Q: The target is a transferase from Escherichia coli, or possibly one domain of it: MLKRKIFRLQTRYIIDETAGEVVIGANTRICHGAVIQGPVVIGANCLIGNYAFIRPGTIISNGVKIGFATEIKNAVIEAEATIGPQCFIADSVVANQAYLGAQSTYQ

The starting design is this 82-residue minibinder: DEVPAAEIKDALRALFEKDEDIEFINAFIKLRGDKNKVFVFVFIRTSAKASKEYDKRLTKAAKKVVKKYTSHEIVVDILYAA

Structure prediction before any mutation:
Amino acid sequence: MLKRKIFRLQTRYIIDETAGEVVIGANTRICHGAVIQGPVVIGANCLIGNYAFIRPGTIISNGVKIGFATEIKNAVIEAEATIGPQCFIADSVVANQAYLGAQSTYQ
Amino acid sequence: DEVPAAEIKDALRALFEKDEDIEFINAFIKLRGDKNKVFVFVFIRTSAKASKEYDKRLTKAAKKVVKKYTSHEIVVDILYAA
Repeated sequence: MLKRKIFRLQTRYIIDETAGEVVIGANTRICHGAVIQGPVVIGANCLIGNYAFIRPGTIISNGVKIGFATEIKNAVIEAEATIGPQCFIADSVVANQAYLGAQSTYQ
Repeated sequence: DEVPAAEIKDALRALFEKDEDIEFINAFIKLRGDKNKVFVFVFIRTSAKASKEYDKRLTKAAKKVVKKYTSHEIVVDILYAA
């Protein structure tokens, strides 16, 4: 008989290295549902939010926070930047310590 | 001015491999012509204790090396592996 128990679900995310390596630094948390397609570099102490989509050519420096469902393509995200949910960032540089609110689009 | 990424990576490897506490993993160079900047990300593993002073020392040393290869404005970050 299967008893009712509280199951601890594991965080699941996808690392796709078919086009290039994905490198992730120390203490970076990748939340459930995120997809990272290499080549991608992510530094230390980052938070990659749920269902974020990190696309080829992206480099994320240390201490960056990426919001829920944000998509980033071929961009440099400088240290300590915070990017809100549901953003689209492409082919651009997000400055050190910048704060981008929800649904921002940069390209 | 061209940015010689391979030569920069080799020079950064030589610099950091002198330190027994450091394992050089890779360097990533990205030129943004629209910003006239060279972004250099040095990925290392270190047994030394992290500190702002340590990070600044490594960043300064790396920047000094990179300056030999380009006249562009340089942004250097040290990225730390597990």

How does it sit on the target?

A: All structures and outcomes here are computed predictions, with no binding measured. The binder lays three strands across the target. Its Phe28, Phe39, Phe41 and Phe43 cover a largely hydrophobic surface that includes target Val23, Val41, Ile59, Val76 and Val93. Binder Lys30 and Arg32 add hydrogen bonds, while the third strand runs past target Ser61, Asn62 and Ala26. This design is the first template, meaning the best so far, in which swaps are made.

Q: Does R32K+F41I make it a weaker binder?

A: Yes, it is predicted to be far weaker. Binder Arg32 hydrogen-bonds to the backbone of target Asp91, and binder Phe41 covers target Ile59 and Val76. Shorter side chains may fall short of both sites, but the mutant has no reliable placement to confirm that.

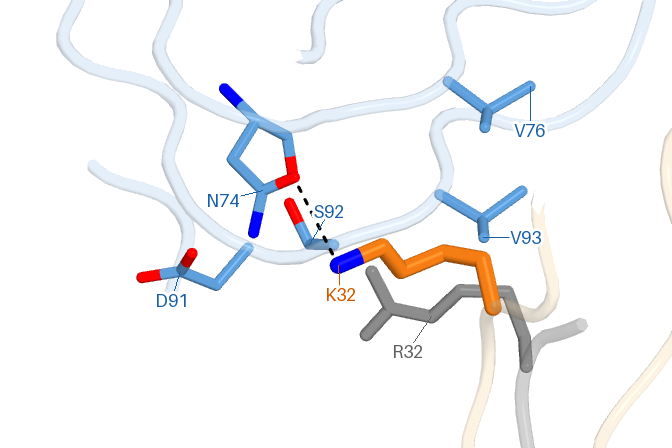
R32K near target Asp91, Ser92 and Val93, with the old side chain gray, the new one orange and target residues blue. Only one of the repeated predictions is pictured each time, with dashes for its possible hydrogen bonds; the description keeps to bonds found in a majority of the models.

Q: Does L79T+A81S render the binder less effective?

A: Yes, much less effective in the prediction. Binder Leu79 rests on target Gly43 and Ser61; threonine keeps Gly43 but trades Ser61 for Ala44 and a hydrogen bond to Asn62. Binder Ala81 grazes target Gly25 and Ala26, whereas serine finds no lasting partner. Phenylalanine contacts shift too, and neither swap can be blamed alone.

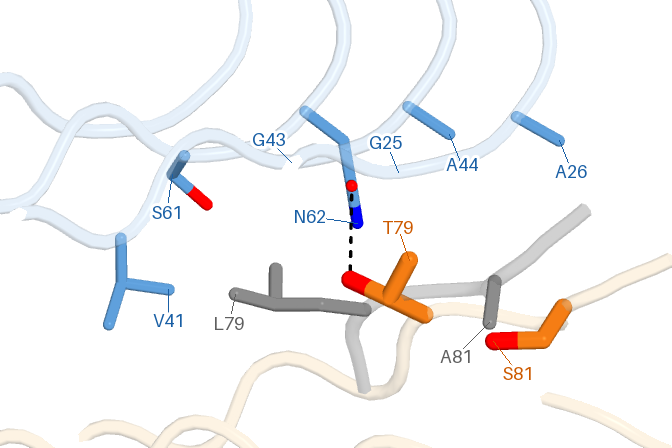
L79T+A81S beside target Gly25, Ala26, Gly43, Ala44, Ser61 and Asn62.

Q: Does the L79K+A81Q mutant outperform the template?

A: No, it is predicted to underperform badly, with no dependable pose. Lysine brings a charge to where leucine meets target Gly43 and Ser61, and glutamine adds bulk near target Gly25 and Ala26. Either could spoil the fit.

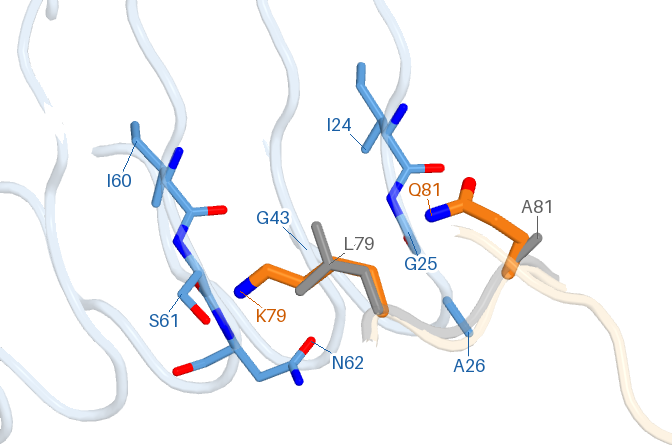
L79K+A81Q laid onto the earlier design's pose, near target Gly25, Ala26, Gly43 and Ser61.

Q: Assume F43Q+A82L is introduced. Is binding predicted to drop?

A: Yes, it is predicted to drop sharply. Binder Phe43 lies against target Val23 and Gly25, while glutamine only brushes Val23. Binder Leu82 keeps alanine's contact with target Ala26, so the lost ring is the likelier cause, though the swaps are not separated.

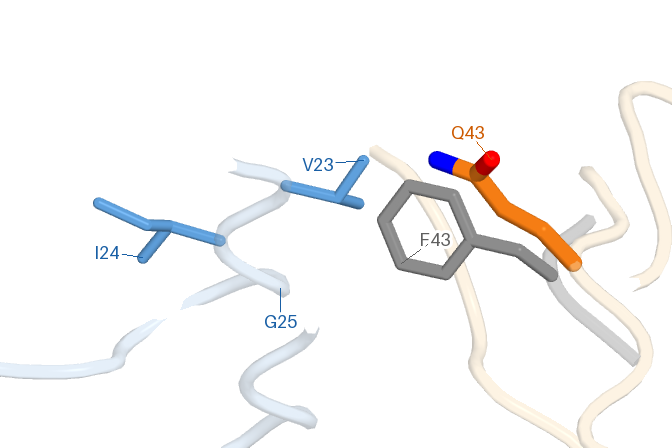
F43Q beside target Val23, Ile24 and Gly25.

Q: Would A81L make the binder better?

A: Probably not; it looks far worse, and cannot be placed with confidence. Binder Ala81 only skims target Gly25 and Ala26, yet this swap alone does the damage. Perhaps the position has little room for anything larger.

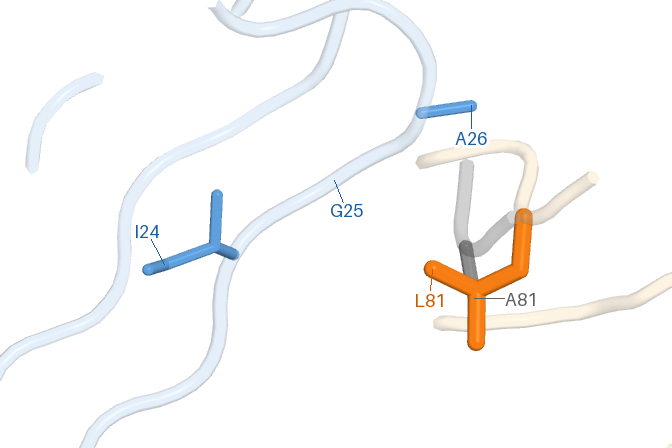
A81L beside target Ile24, Gly25 and Ala26.

Q: Is F28L+K30R+F39T a weaker binder?

A: Yes, far weaker by prediction, with no clear docking. In the template, Phe28 covers target Val41, and binder Phe39 covers target Val76, Glu78 and Val93. Binder Lys30 crosses target Ile59 and Val76 to hydrogen-bond with Asn74 and the Gly57 backbone. The mutant removes two rings and reshapes that charged tip all at once.

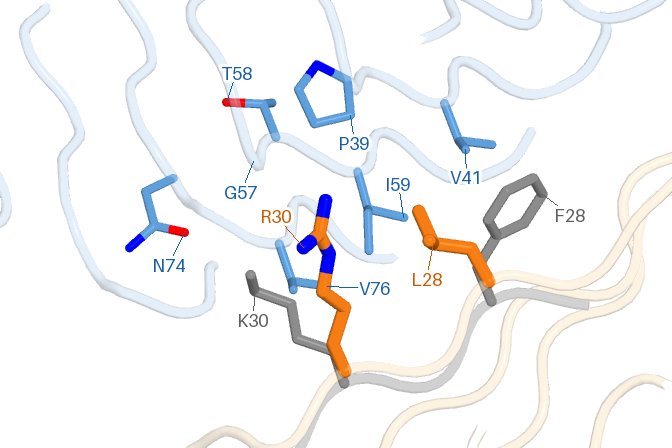
K30R and F28L near target Val41, Gly57, Ile59, Asn74 and Val76.

Q: Does I78T make it less effective?

A: No, it is predicted to be about equally effective, and the template stays. Binder residue 78 hydrogen-bonds to target Asn62 through its backbone both before and after, which probably explains why this side-chain change matters little.

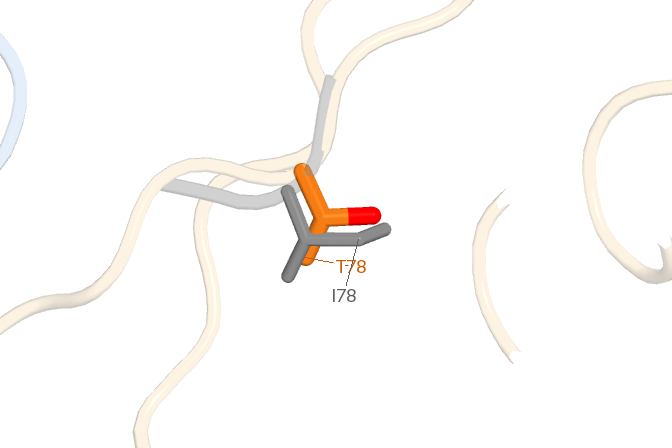
I78T, with no target residue close enough to draw.

Q: Does D77M+A81M outperform the template?

A: No, it is expected to fall far behind, and its position on the target is uncertain. Methionine is a poor substitute for binder Asp77 as a hydrogen-bond partner of target Ser61. Binder Ala81 also grows again beside target Gly25 and Ala26, so either swap could be responsible.

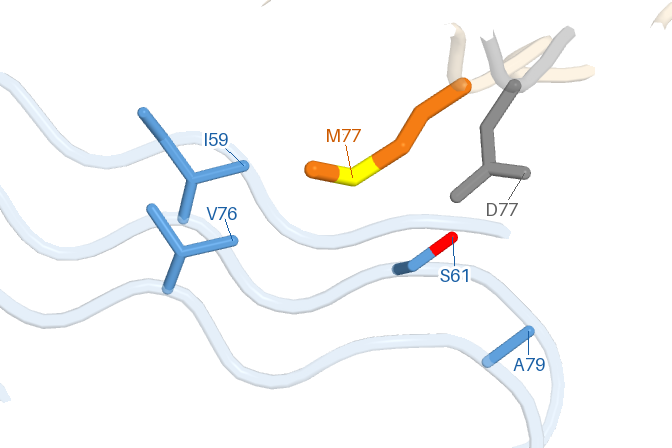
D77M near target Ile59, Ser61, Val76 and Ala79.

Q: With F28L+R32K, is binding predicted to drop?

A: Yes, predicted binding drops steeply. Binder residue 28 moves from target Val41 to Ile59. Binder Lys32 bonds to target Asn74 instead of the Asp91 backbone, while binder Lys30 loses target Asn74 and Val76. The two lysines may be competing for one partner.

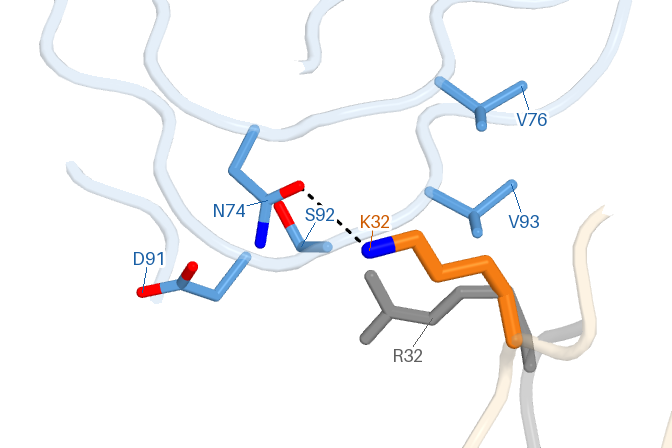
R32K among target Asn74, Val76, Asp91, Ser92 and Val93.

Q: Would F41L+V75K improve it?

A: Probably not; it looks much worse, with no convincing pose. Leucine may cover target Ile59 and Val76 less well than binder Phe41 does. Binder Val75 lightly touches target Glu78, but any attraction a lysine offers there fails to rescue the pair.

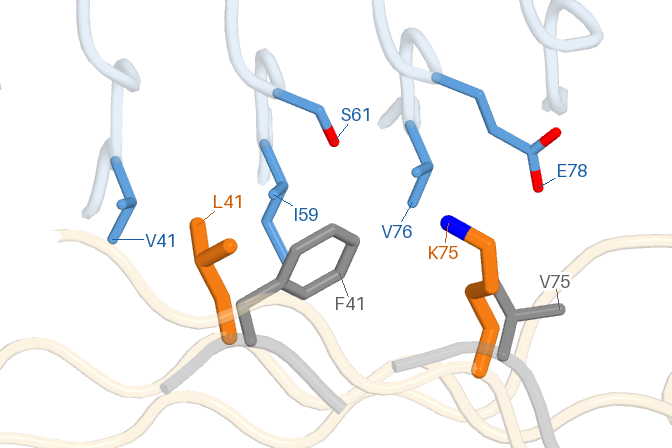
F41L+V75K near target Ile59, Val76 and Glu78.

Q: Does F43K weaken binding?

A: Yes, modelled binding is far weaker, and no trustworthy arrangement emerges. A flexible, charged chain replaces the ring lying on target Val23 and Gly25. That nonpolar patch probably offers little to compensate for burying a charge.

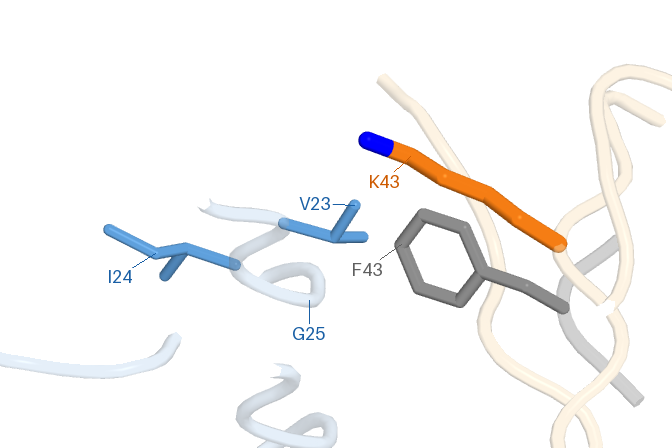
F43K beside target Val23, Ile24 and Gly25.

Q: Does K30R+F39T render the binder less effective?

A: Yes, it is predicted to be much less effective, lacking a settled pose even with binder Phe28 intact. Arginine may not fit lysine's hydrogen bonds to target Gly57 and Asn74, or threonine may be too small to cover target Val76 and Val93.

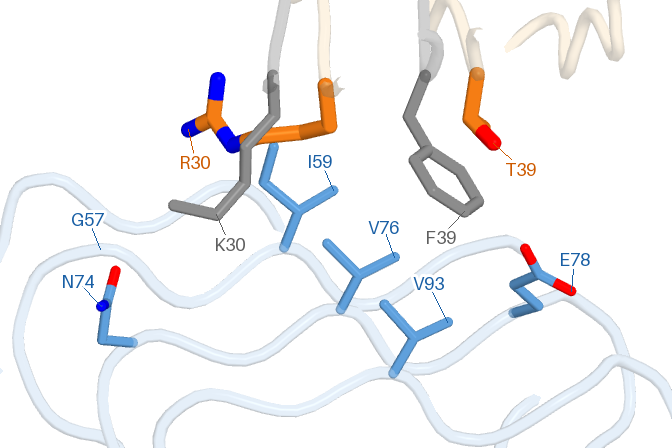
K30R+F39T near target Gly57, Asn74, Val76 and Val93.

Q: Does K37R+V75S outperform the template?

A: Yes, it outperforms in the prediction and becomes the new template. Binder residue 37 has no stable target contact as lysine or arginine, and binder Ser75 grazes target Glu78 just as valine does. The contacts do not explain the gain.

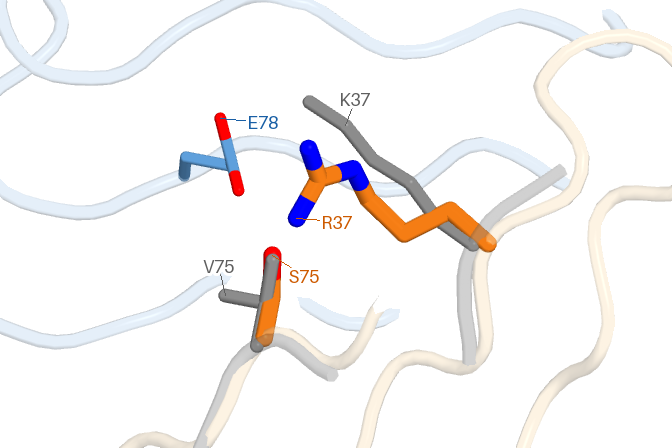
K37R+V75S with target Glu78.

Q: Assume F41Y+F43M is added. Is binding predicted to drop?

A: Yes, a large drop is predicted, so the template stands. Binder Tyr41 still covers target Ile59 and Val76. In this template, Phe43 spans target Val23, Ile24, Gly25 and Val41, but methionine reaches only Val23. Binder Arg32 also loses target Val93. A greasy chain may be no substitute for a flat ring, though tyrosine's hydroxyl could contribute.

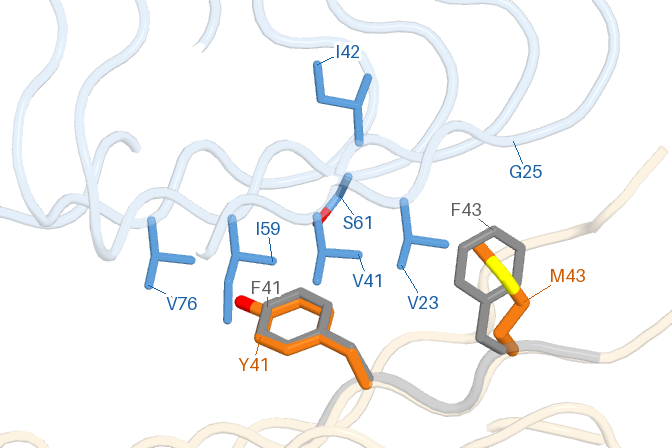
F41Y+F43M against target Val23, Gly25, Val41, Ile59 and Val76.

Q: Would A82P make the binder better?

A: Probably, yes, and the swap is carried forward. Binder Ala82 sits against target Ala26, and proline extends that contact to Gly25. Its ring also restricts the backbone, which may steady the end of the binder's chain.

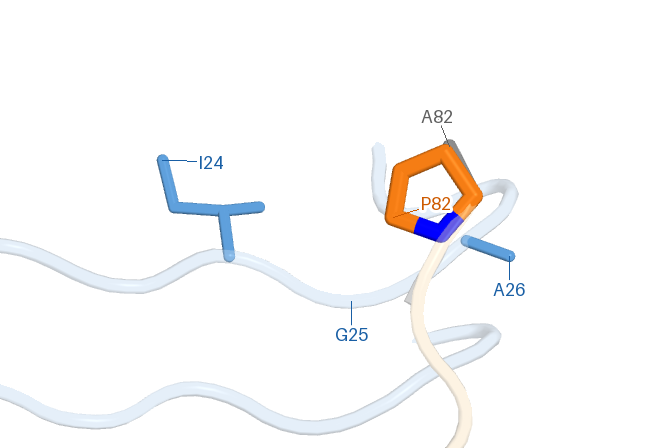
A82P beside target Ile24, Gly25 and Ala26.

Q: Does D10E+F28Y+K35L make it a weaker binder?

A: Not weaker; it is predicted to be stronger, and becomes the template. Binder Tyr28 keeps an aromatic ring on target Val41. Binder Leu35 just reaches target Val93, where lysine has no steady contact, and residue 10 in the binder's helix has none before or after. These small differences single out no swap.

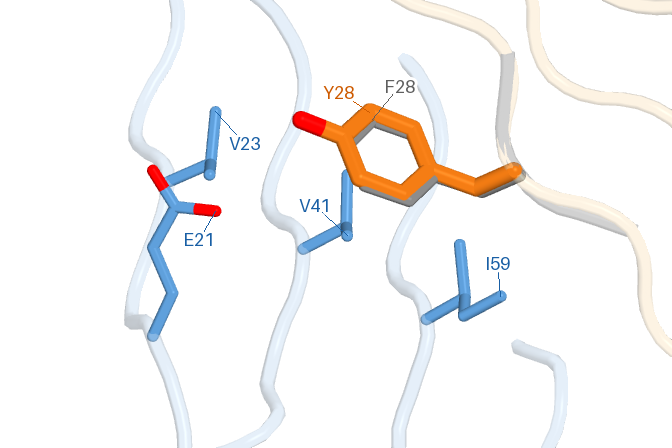
F28Y near target Glu21, Val23, Val41 and Ile59.

Q: Which design is best overall?

A: That one, carrying D10E+F28Y+K35L+K37R+V75S+A82P. It is predicted to be far better than the start, with a confidently modelled interface. Its sequence is: DEVPAAEIKEALRALFEKDEDIEFINAYIKLRGDLNRVFVFVFIRTSAKASKEYDKRLTKAAKKVVKKYTSHEISVDILYAP

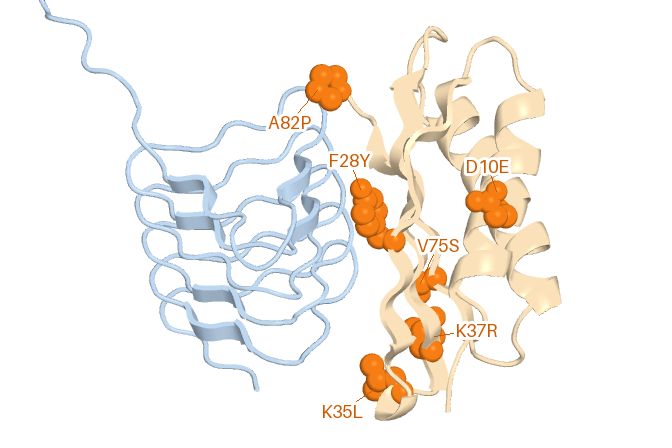
The final complex, with the target pale blue, the binder pale orange and side chains that differ from the start as orange spheres.

Q: What does this target want from a binder?

A: The predictions favor an aromatic face over the target's valines and isoleucine: binder Tyr28 or Phe28 on target Val41, binder Phe39 on target Val76 and Val93, binder Phe41 on target Ile59, and binder Phe43 on target Val23 and Gly25. They also favor keeping the hydrogen bonds from binder Lys30 to target Gly57 and Asn74, binder Arg32 to target Asp91, and binder Asp77 to target Ser61. Of these positions, only 43 is changed alone, so the others rest on combined swaps.

Binder residues 78 and 80 bond through their backbones to target Asn62 and Ala26, and position 78 tolerates threonine. Around them, the predictions favor a hydrophobic Leu79, a small Ala81 and a rigid Pro82 in the binder. They argue against trading the rings for aliphatic or polar chains, exchanging lysine and arginine at 30 or 32, and enlarging residue 81.